# Substitutions in an antibody Fv modelled against an AraC effector-binding domain-containing protein

The target, an AraC effector-binding domain-containing protein, had the sequence: MNYEIVTLKEKIVVGIGAKTGNNDPDCSKIIGGLWQKFMGDGILESIKNKVNAYCIGLYSDYDDTSYYVTVGCEVTKNGNPELTEKRIVTGQYAVFSVKGDVVKDVADAWEKIWAMPLDRSFSGDFEEYLSNDNGVADINIYIALK

The starting antibody Fv was: VH: QVQLQESGPGLVKPSETLSLTCTVSGFSNSFLQWHWVRQAPGKGLEWLGVIMVGFFTSYNTPFTSRLTISVDTSKNQFSLKLSSVTAADTAVYYCARQGLGGIDHWGQGTLVTVSS VL: EIVLTQSPDFQSVTPKEKVTITCRASQSVKDLLHWYQQKPDQSPKLLIKHASELESGIPSRFSGSGSGTDFTLTINSLEAEDAATYYCQQSKTTLKTFGQGTKLEIK

Predicted structure:
């Protein structure tokens, strides 16, 4: 699986989130429920100060068995006090391009990434959803590096 | 430019299934929600449901047992099926697109009459 | 379900007058309230999004205001072409709802 290395400056992400983990039997339901609420309950529309139209799934605050997942948008400043705020940390990232189904092809991409010998920092990893044209999505997955 | 067009039979018999297709052209790179809305003669707008492919489908409460919204991505189409129709389901049916604020694109509408 | 109640149901209006239509939500929809115009035998057309943002290509005589539960559509200096039915609609929840409509006719 091919990737590019990029350097990012800090990004502010606002949205909704929850704690879960890959061994949580409700993991898929929790993450899926966040996306359904974010898209269907007008949360995406309500976010002020968006940098662009992209949606972000951010995995942060890792510990041994869990992480916090935030579904949201990048903003220039937080004008949304009721929403969760997280930060994408300045640093180097491996960037993987995925085009296809938002469920199957994203899951397949993560499985491949987990098998790779990447020097991950675990400062925060994220999916950036560029478009979704009738179920064919254009997505970048960013993996934080040391 | 996004364009939407409804197609399907204009006459449906009571107790049968009303089936409509919305053909979408002029694709966009945004996350979009695709709606069905109807309007009985002389009445107001009634929201039927929405699909956002890969994320969710939601139906108006009175229709949850009779309504199915689905997508054929290979044909750039989304569809409405409403089962067990009665004369009360006679209406103009619109397909529509929601962007980041309100429903910004509407089809021309198609009249479906439920009559024996 | 969020119920939207418009007032009035019907209004006979004179050109060049200021017209005000209200929409009341049964619970807060914040600013996720939109206004549509539907002329006879036409599809609905988005006028105002997010309570007060004028949609591109809509004349500046249309304006919207409000937040939470109480919203207003205003037409300053009504024109004959504004004879139509007007609907409010909320997108705060996945179960979308429309108001019952307000019909404007020219005297």
């Amino acid at each position: 699986m091919n990737y590019e290395i990029v350097t990012l400056k800090e990004k502010i992400v606002v949205g909704i989130g929850a704690k879960t983990g890959n061994n949580d039997p409700d993991c898929s339901k929790i993450i899926g429920g966040l996306w359904q609420k974010f898209m269907g309950d007008g949360i995406l529309e309500s976010i002020k100060n968006k940098v662009n139209a992209y949606c972000i799934g951010l995995y942060s605050d890792y510990d041994d068995t869990s992480y916090y997942v935030t579904v949201g948008c990048e903003v220039t400043k937080n004008g949304n006090p009721e929403l969760t705020e997280k930060r994408i940390v300045t640093g180097q990232y491996a960037v993987f391009s995925v085009k296809g189904d938002v469920v199957k092809d994203v899951a397949d991409a993560w499985e491949k990434i987990w098998a790779m010998p990447l020097d991950r920092s675990f400062s925060g990893d994220f999916e950036e959803y560029l478009s979704n044209d009738n179920g064919v999505a254009d997505i970048n997955i960013y993996i934080a590096l040391k | 430019q996004v364009q939407l067009q409804e197609s399907g039979p204009g006459l449906v018999k009571p107790s049968e299934t009303l089936s409509l297709t919305c053909t979408v052209s002029g694709f966009s790179n945004s996350f979009l929600q695709w709606h069905w809305v109807r309007q009985a003669p002389g009445k107001g707008l009634e929201w039927l449901g929405v699909i956002m492919v890969g994320f969710f489908t939601s139906y108006n409460t009175p229709f949850t047992s009779r309504l199915t919204i689905s997508v054929d991505t290979s044909k750039n189409q989304f569809s409405l099926k409403l089962s067990s129709v009665t004369a009360a389901d006679t209406a103009v049916y619109y397909c529509a697109r929601q962007g980041l604020g309100g429903i910004d694109h509407w089809g021309q509408g198609t009249l479906v009459t439920v009559s024996s | 379900e969020i119920v939207l109640t418009q007032s009035p149901d019907f209004q006979s209006v004179t050109p060049k007058e200021k017209v005000t239509i209200t929409c009341r939500a049964s619970q807060s929809v914040k600013d996720l309230l939109h206004w549509y115009q539907q002329k006879p035998d036409q599809s609905p057309k988005l006028l105002i999004k997010h309570a007060s943002e004028l949609e591109s290509g809509i004349p500046s005589r249309f304006s919207g205001s409000g937040s939470g539960t109480d919203f207003t559509l205003t037409i300053n200096s009504l024109e004959a072409e504004d004879a139509a039915t007007y609907y409010c609609q909320q997108s705060k929840t996945t179960l979308k709802t429309f108001g019952q409509g307000t019909k404007l006719e020219i005297k």

The site spanned a helical stretch of the target from Trp35 to Ser46, neighbouring strands bearing Cys55 and Tyr129 to Asp133, and a loop at Asn134. Numbering is sequential along each chain, and residues without a heavy-chain or light-chain label belong to the target. All structures and binding changes were computed predictions, not measurements.

## 1. Heavy-chain Ser28, Gln98 and Gly102

The first mutant had heavy-chain histidine in place of Ser28, aspartate in place of Gln98 and asparagine in place of Gly102. The serine had grazed Asp133, the glutamine had hydrogen-bonded to Glu45, and the glycine had lacked stable contacts. A large predicted loss followed. No reliable pose emerged, though aspartate may have repelled Glu45.

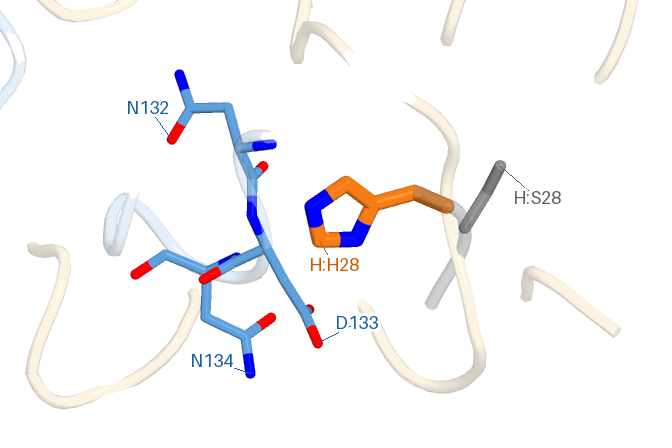
Histidine (orange) in place of heavy-chain Ser28 (gray), with target Asn132, Asp133 and Asn134 (blue). These views use one predicted model apiece and draw its polar contacts as dashes; a bond that most other predictions lack is treated as absent in the text.

## 2. Heavy-chain Ser28, light-chain Leu32 and His34

Isoleucine stood in place of heavy-chain Ser28, near Asp133, with aspartate and tyrosine in place of light-chain Leu32 and His34. The leucine had rested against Gly42 and Glu45, and the histidine had brushed Glu45. The predicted loss was large. The antibody could not be placed confidently, perhaps again because an acid faced Glu45.

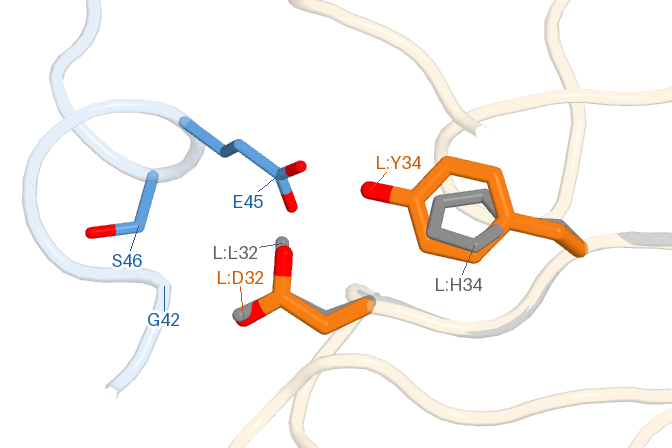
Aspartate and tyrosine in place of light-chain Leu32 and His34, overlaid on the earlier pose with target Gly42, Glu45 and Ser46.

## 3. Heavy-chain Phe27, Phe31 and Phe55

The heavy chain took threonine in place of Phe27 and asparagines in place of Phe31 and Phe55. The first ring had touched Asn134; the second Met39, Cys55, Tyr129, Ser131 and Asn132; the third Trp35, Met39 and Val102. The result was a predicted loss. Heavy-chain Asn31 contacted Leu44, Cys55 and the Ala53 backbone, while the other new residues made little contact. Small polar groups probably covered this hydrophobic surface poorly.

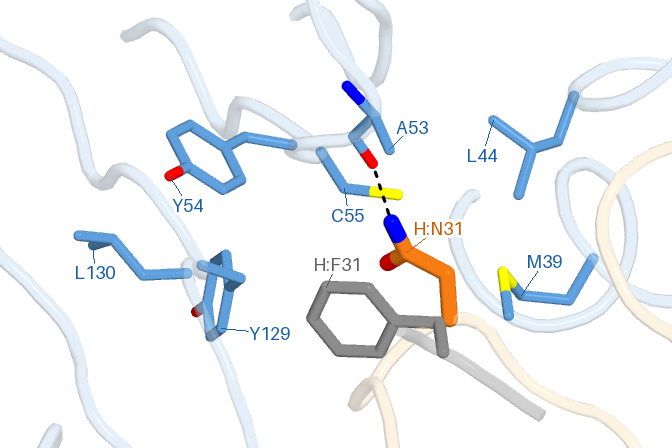
Asparagine in place of heavy-chain Phe31, with target Met39, Leu44, Ala53 and Cys55.

## 4. Heavy-chain Phe27 and Gln33

Tyrosine went in place of heavy-chain Phe27, beside Asn134, and lysine in place of heavy-chain Gln33, which had hydrogen-bonded to the Met39 backbone. Predicted binding was essentially unchanged. Lysine kept that bond and added a salt bridge to Glu45, possibly offset by the tyrosine disengaging and light-chain Ser91 losing its Glu45 bond.

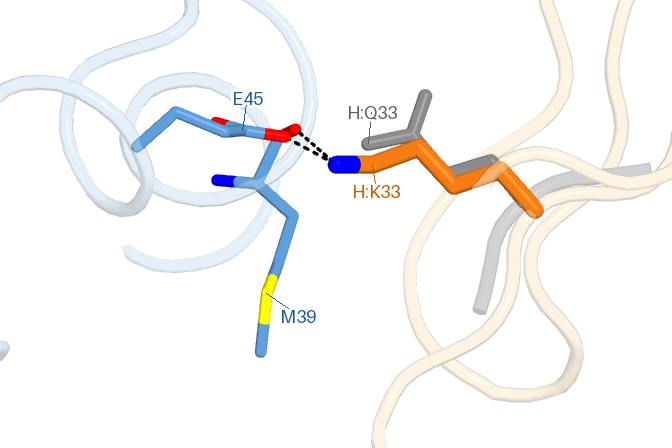
Lysine in place of heavy-chain Gln33, with target Met39 and Glu45.

## 5. Heavy-chain Phe27 and light-chain Lys92

Tyrosines were put in place of heavy-chain Phe27, which had touched Asn134, and light-chain Lys92, which had skimmed Asp41 and Gly42. This brought a predicted loss. The first tyrosine lacked lasting contacts, as in mutant 4, and the second remained peripheral, leaving the loss unexplained.

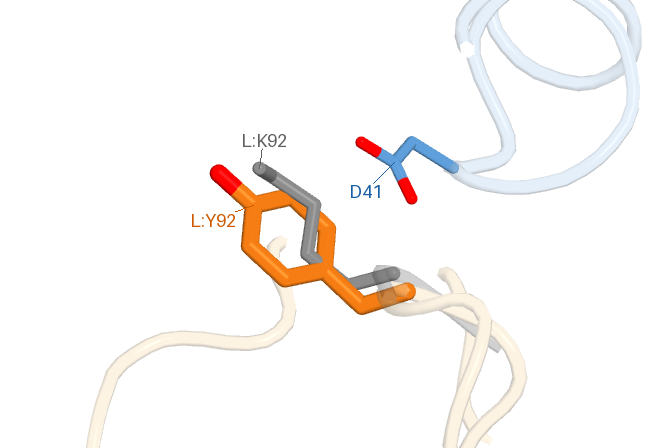
Tyrosine in place of light-chain Lys92, with target Asp41.

## 6. Heavy-chain Gly101 and light-chain Lys30

This mutant carried serine in place of heavy-chain Gly101, which had grazed Glu45, and leucine in place of light-chain Lys30, a salt-bridge partner of Glu82. The prediction hardly moved. Serine only brushed Glu45 and leucine Ser46, suggesting that the bridge was dispensable.

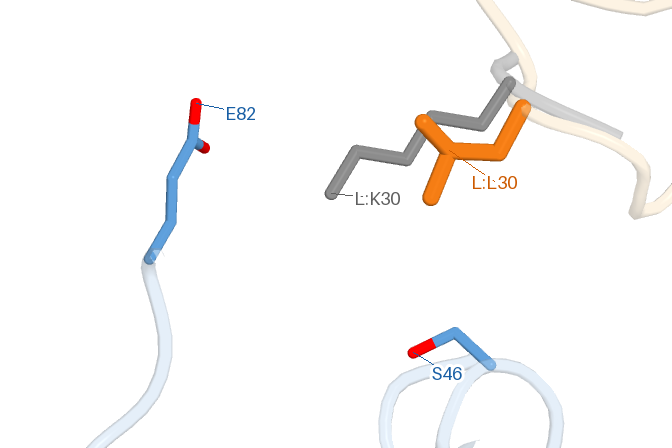
Leucine in place of light-chain Lys30, with target Ser46 and Glu82.

## 7. Heavy-chain Gln33 and light-chain Lys30

Lysine in place of heavy-chain Gln33 was paired with leucine in place of light-chain Lys30, altering the partners of the Met39 backbone and Glu82. A predicted gain made this the best design so far, and both substitutions were carried forward. Lysine again engaged Met39 and Glu45, leucine made no stable contact, and light-chain Thr94 gained hydrogen bonds to Asp41 and the Gly40 backbone. Both substitutions had appeared in neutral mutants, so the benefit apparently depended on context.

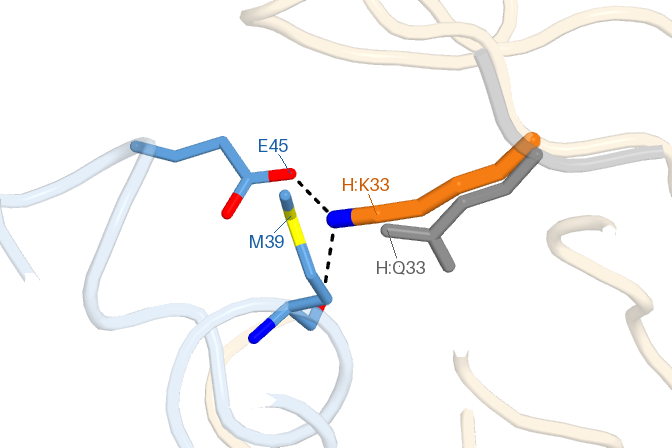
Lysine in place of heavy-chain Gln33, with target Met39 and Glu45.

## 8. Heavy-chain Phe31 and Leu100, light-chain Lys92

Tyrosine and isoleucine stood in place of heavy-chain Phe31 and Leu100, and arginine in place of light-chain Lys92. The originals had respectively met the Met39–Cys55–Tyr129 patch, leaned on Leu44, and skimmed Asp41 and Gly42. A large predicted loss resulted. Tyrosine and arginine bonded to the Tyr129 and Asp41 backbones, but the ring lost its packing against Leu130 to Asn132, and isoleucine left Leu44. The new bonds seemingly could not replace that packing.

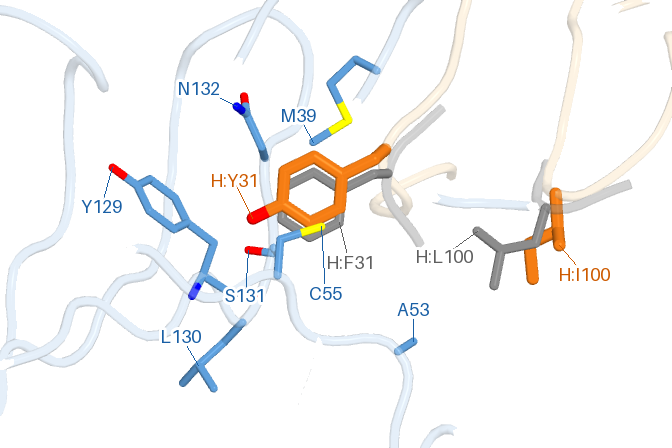
Tyrosine and isoleucine in place of heavy-chain Phe31 and Leu100, with target Met39, Cys55 and Tyr129.

## 9. Heavy-chain Phe27 and Phe31

Glycine went in place of heavy-chain Phe27, now against Asp133, and tyrosine in place of heavy-chain Phe31, on the Met39–Cys55–Tyr129 patch. The pair gave a predicted loss. Glycine lost contact, while tyrosine bonded to the Tyr129 backbone but relinquished Leu130 and Ser131. Its hydroxyl may have shifted a closely fitted ring.

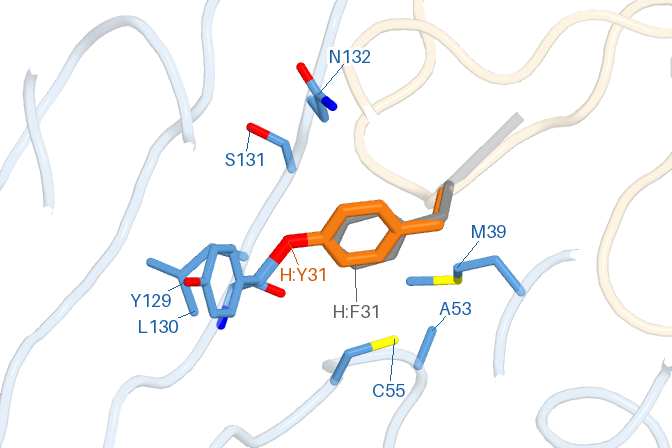
Tyrosine in place of heavy-chain Phe31, with target Met39, Cys55 and Tyr129 to Asn132.

## 10. Heavy-chain Phe31 and Phe55, light-chain His50

Asparagine and valine were put in place of heavy-chain Phe31 and Phe55, both against Met39, and glutamine in place of light-chain His50, which had grazed Glu45. The predicted loss was large. Glutamine bonded to the Glu45 backbone, but asparagine made only glancing contacts and valine missed Val102, again suggesting a need for large hydrophobic groups.

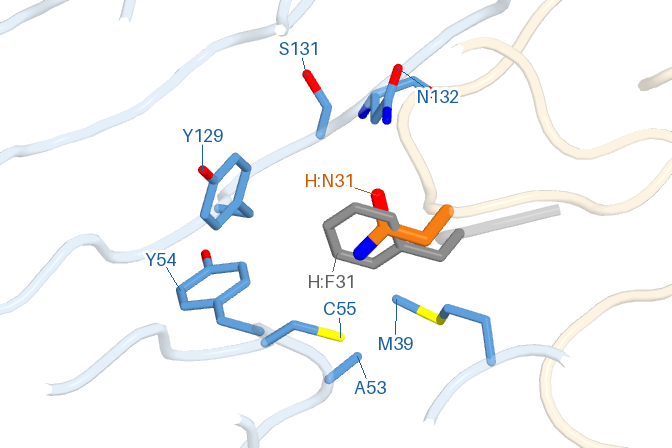
Asparagine in place of heavy-chain Phe31, with target Met39, Cys55 and Tyr129.

## 11. Light-chain Lys92, Thr93 and Thr94

Phenylalanine, serine and glycine stood in place of light-chain Lys92, Thr93 and Thr94. The first two originals had been peripheral, whereas the third had hydrogen-bonded to Gly40 and Asp41. Predicted binding stayed about level. Glycine preserved the bonds made through its backbone, which probably mattered more than the side chain.

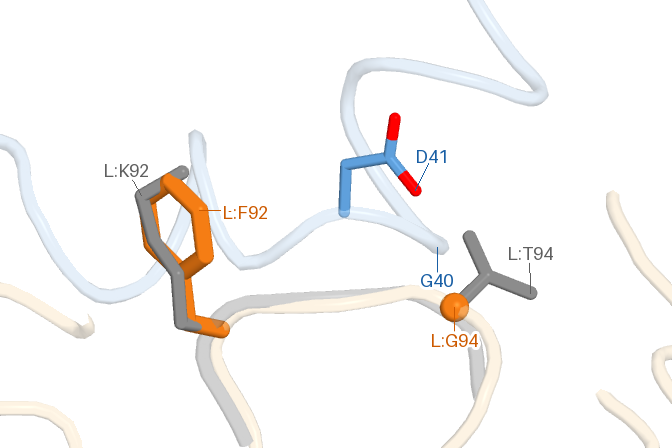
Phenylalanine and glycine in place of light-chain Lys92 and Thr94, with target Gly40 and Asp41.

## 12. Heavy-chain Gln98, light-chain Leu32 and Thr93

Lysine went in place of heavy-chain Gln98, a hydrogen-bond partner of Glu45, with threonine and histidine in place of light-chain Leu32 and Thr93. The leucine had covered Gly42, Glu45 and Ser46, and the old threonine had brushed Gly40 and Asp41. There was a large predicted loss. The pose was uncertain, but as in mutants 1 and 2, disturbing the neighbours of Glu45 was a plausible cause.

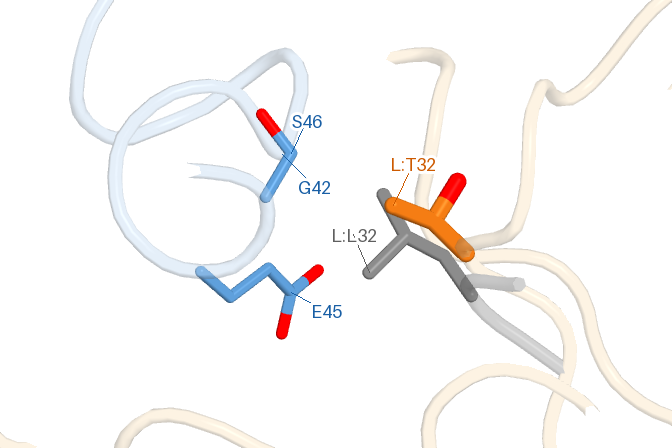
Threonine in place of light-chain Leu32, with target Gly42, Glu45 and Ser46.

## 13. Heavy-chain Phe27, Leu32 and Gly101

This mutant had tyrosine, asparagine and serine in place of heavy-chain Phe27, Leu32 and Gly101. Only the phenylalanine had held a stable contact, with Asp133. All three were retained after a predicted gain. Tyrosine hydrogen-bonded to Asp133, while asparagine grazed Asn132 and serine Glu45. Heavy-chain Trp34 and light-chain Ser91 regained bonds to Asn134 and Glu45, perhaps helping outweigh losses that included the heavy-chain Lys33 salt bridge.

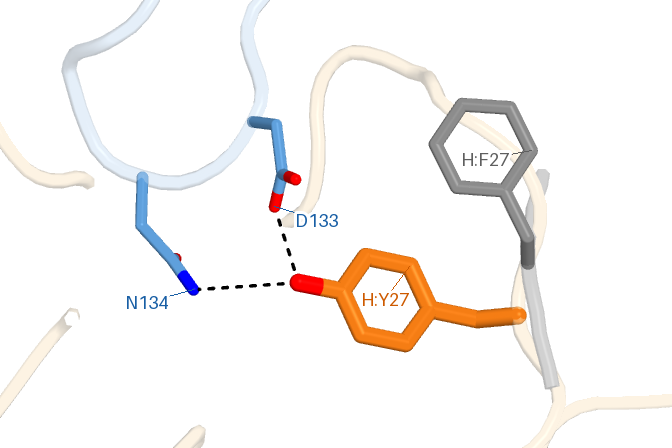
Tyrosine in place of heavy-chain Phe27, with target Asp133 and Asn134.

## 14. Heavy-chain Met52 and Gly99

Leucine was put in place of heavy-chain Met52, which had lain against Met39, and glutamate in place of heavy-chain Gly99, which had lacked a partner. The outcome was a predicted gain, and both were kept. Leucine still met Met39, and glutamate made no lasting contact. The effect may have been indirect, since heavy-chain Asn29 gained a backbone bond to Asn132 and heavy-chain Ser101 bonded to Glu45.

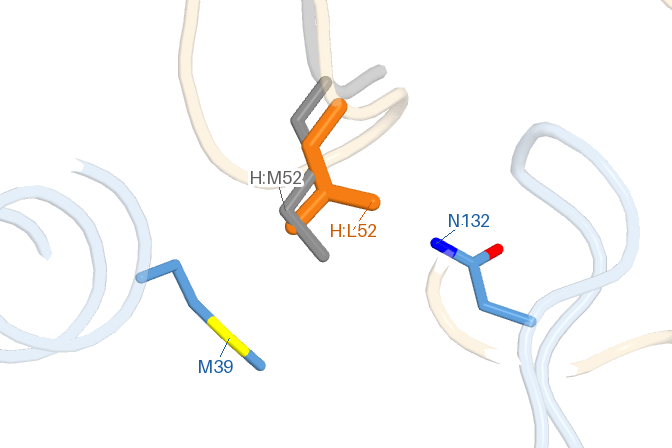
Leucine in place of heavy-chain Met52, with target Met39 and Asn132.

## The resulting design

Mutant 14 was best overall, a large predicted gain over the start, with a confidently modelled interface. It carried heavy-chain Tyr27, Asn32, Lys33, Leu52, Glu99 and Ser101, and light-chain Leu30.

Its sequence was: VH: QVQLQESGPGLVKPSETLSLTCTVSGYSNSFNKWHWVRQAPGKGLEWLGVILVGFFTSYNTPFTSRLTISVDTSKNQFSLKLSSVTAADTAVYYCARQELSGIDHWGQGTLVTVSS VL: EIVLTQSPDFQSVTPKEKVTITCRASQSVLDLLHWYQQKPDQSPKLLIKHASELESGIPSRFSGSGSGTDFTLTINSLEAEDAATYYCQQSKTTLKTFGQGTKLEIK

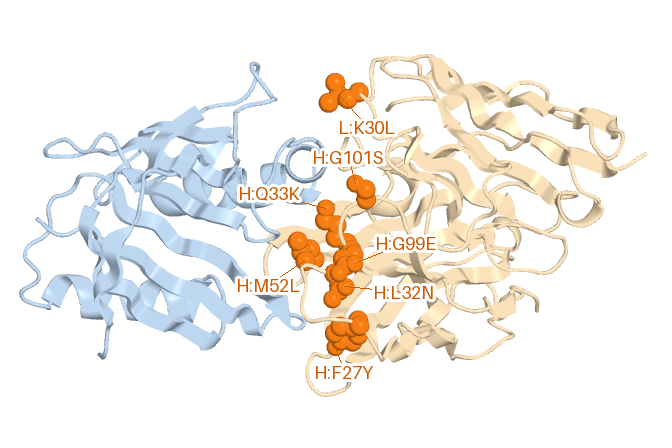
The final complex, with the target pale blue, the antibody pale orange and substituted side chains as orange spheres.

The predictions favored hydrophobic cover around Met39, from phenylalanines at heavy-chain 31, 55 and 56 and leucine at heavy-chain 52. Around Leu44 and Glu45 they favored leucines at heavy-chain 100 and light-chain 32, with neutral hydrogen-bond donors at heavy-chain 98 and 101 and light-chain 91. Heavy-chain Tyr27 and Trp34 supplied donors to Asp133 and Asn134, while backbone bonds seemed sufficient at light-chain 94. Mutants with asparagine or tyrosine at heavy-chain 31, a smaller residue at heavy-chain 55, either charge at heavy-chain 98, or a polar residue at light-chain 32 were all disfavored, although none of these substitutions was tested alone.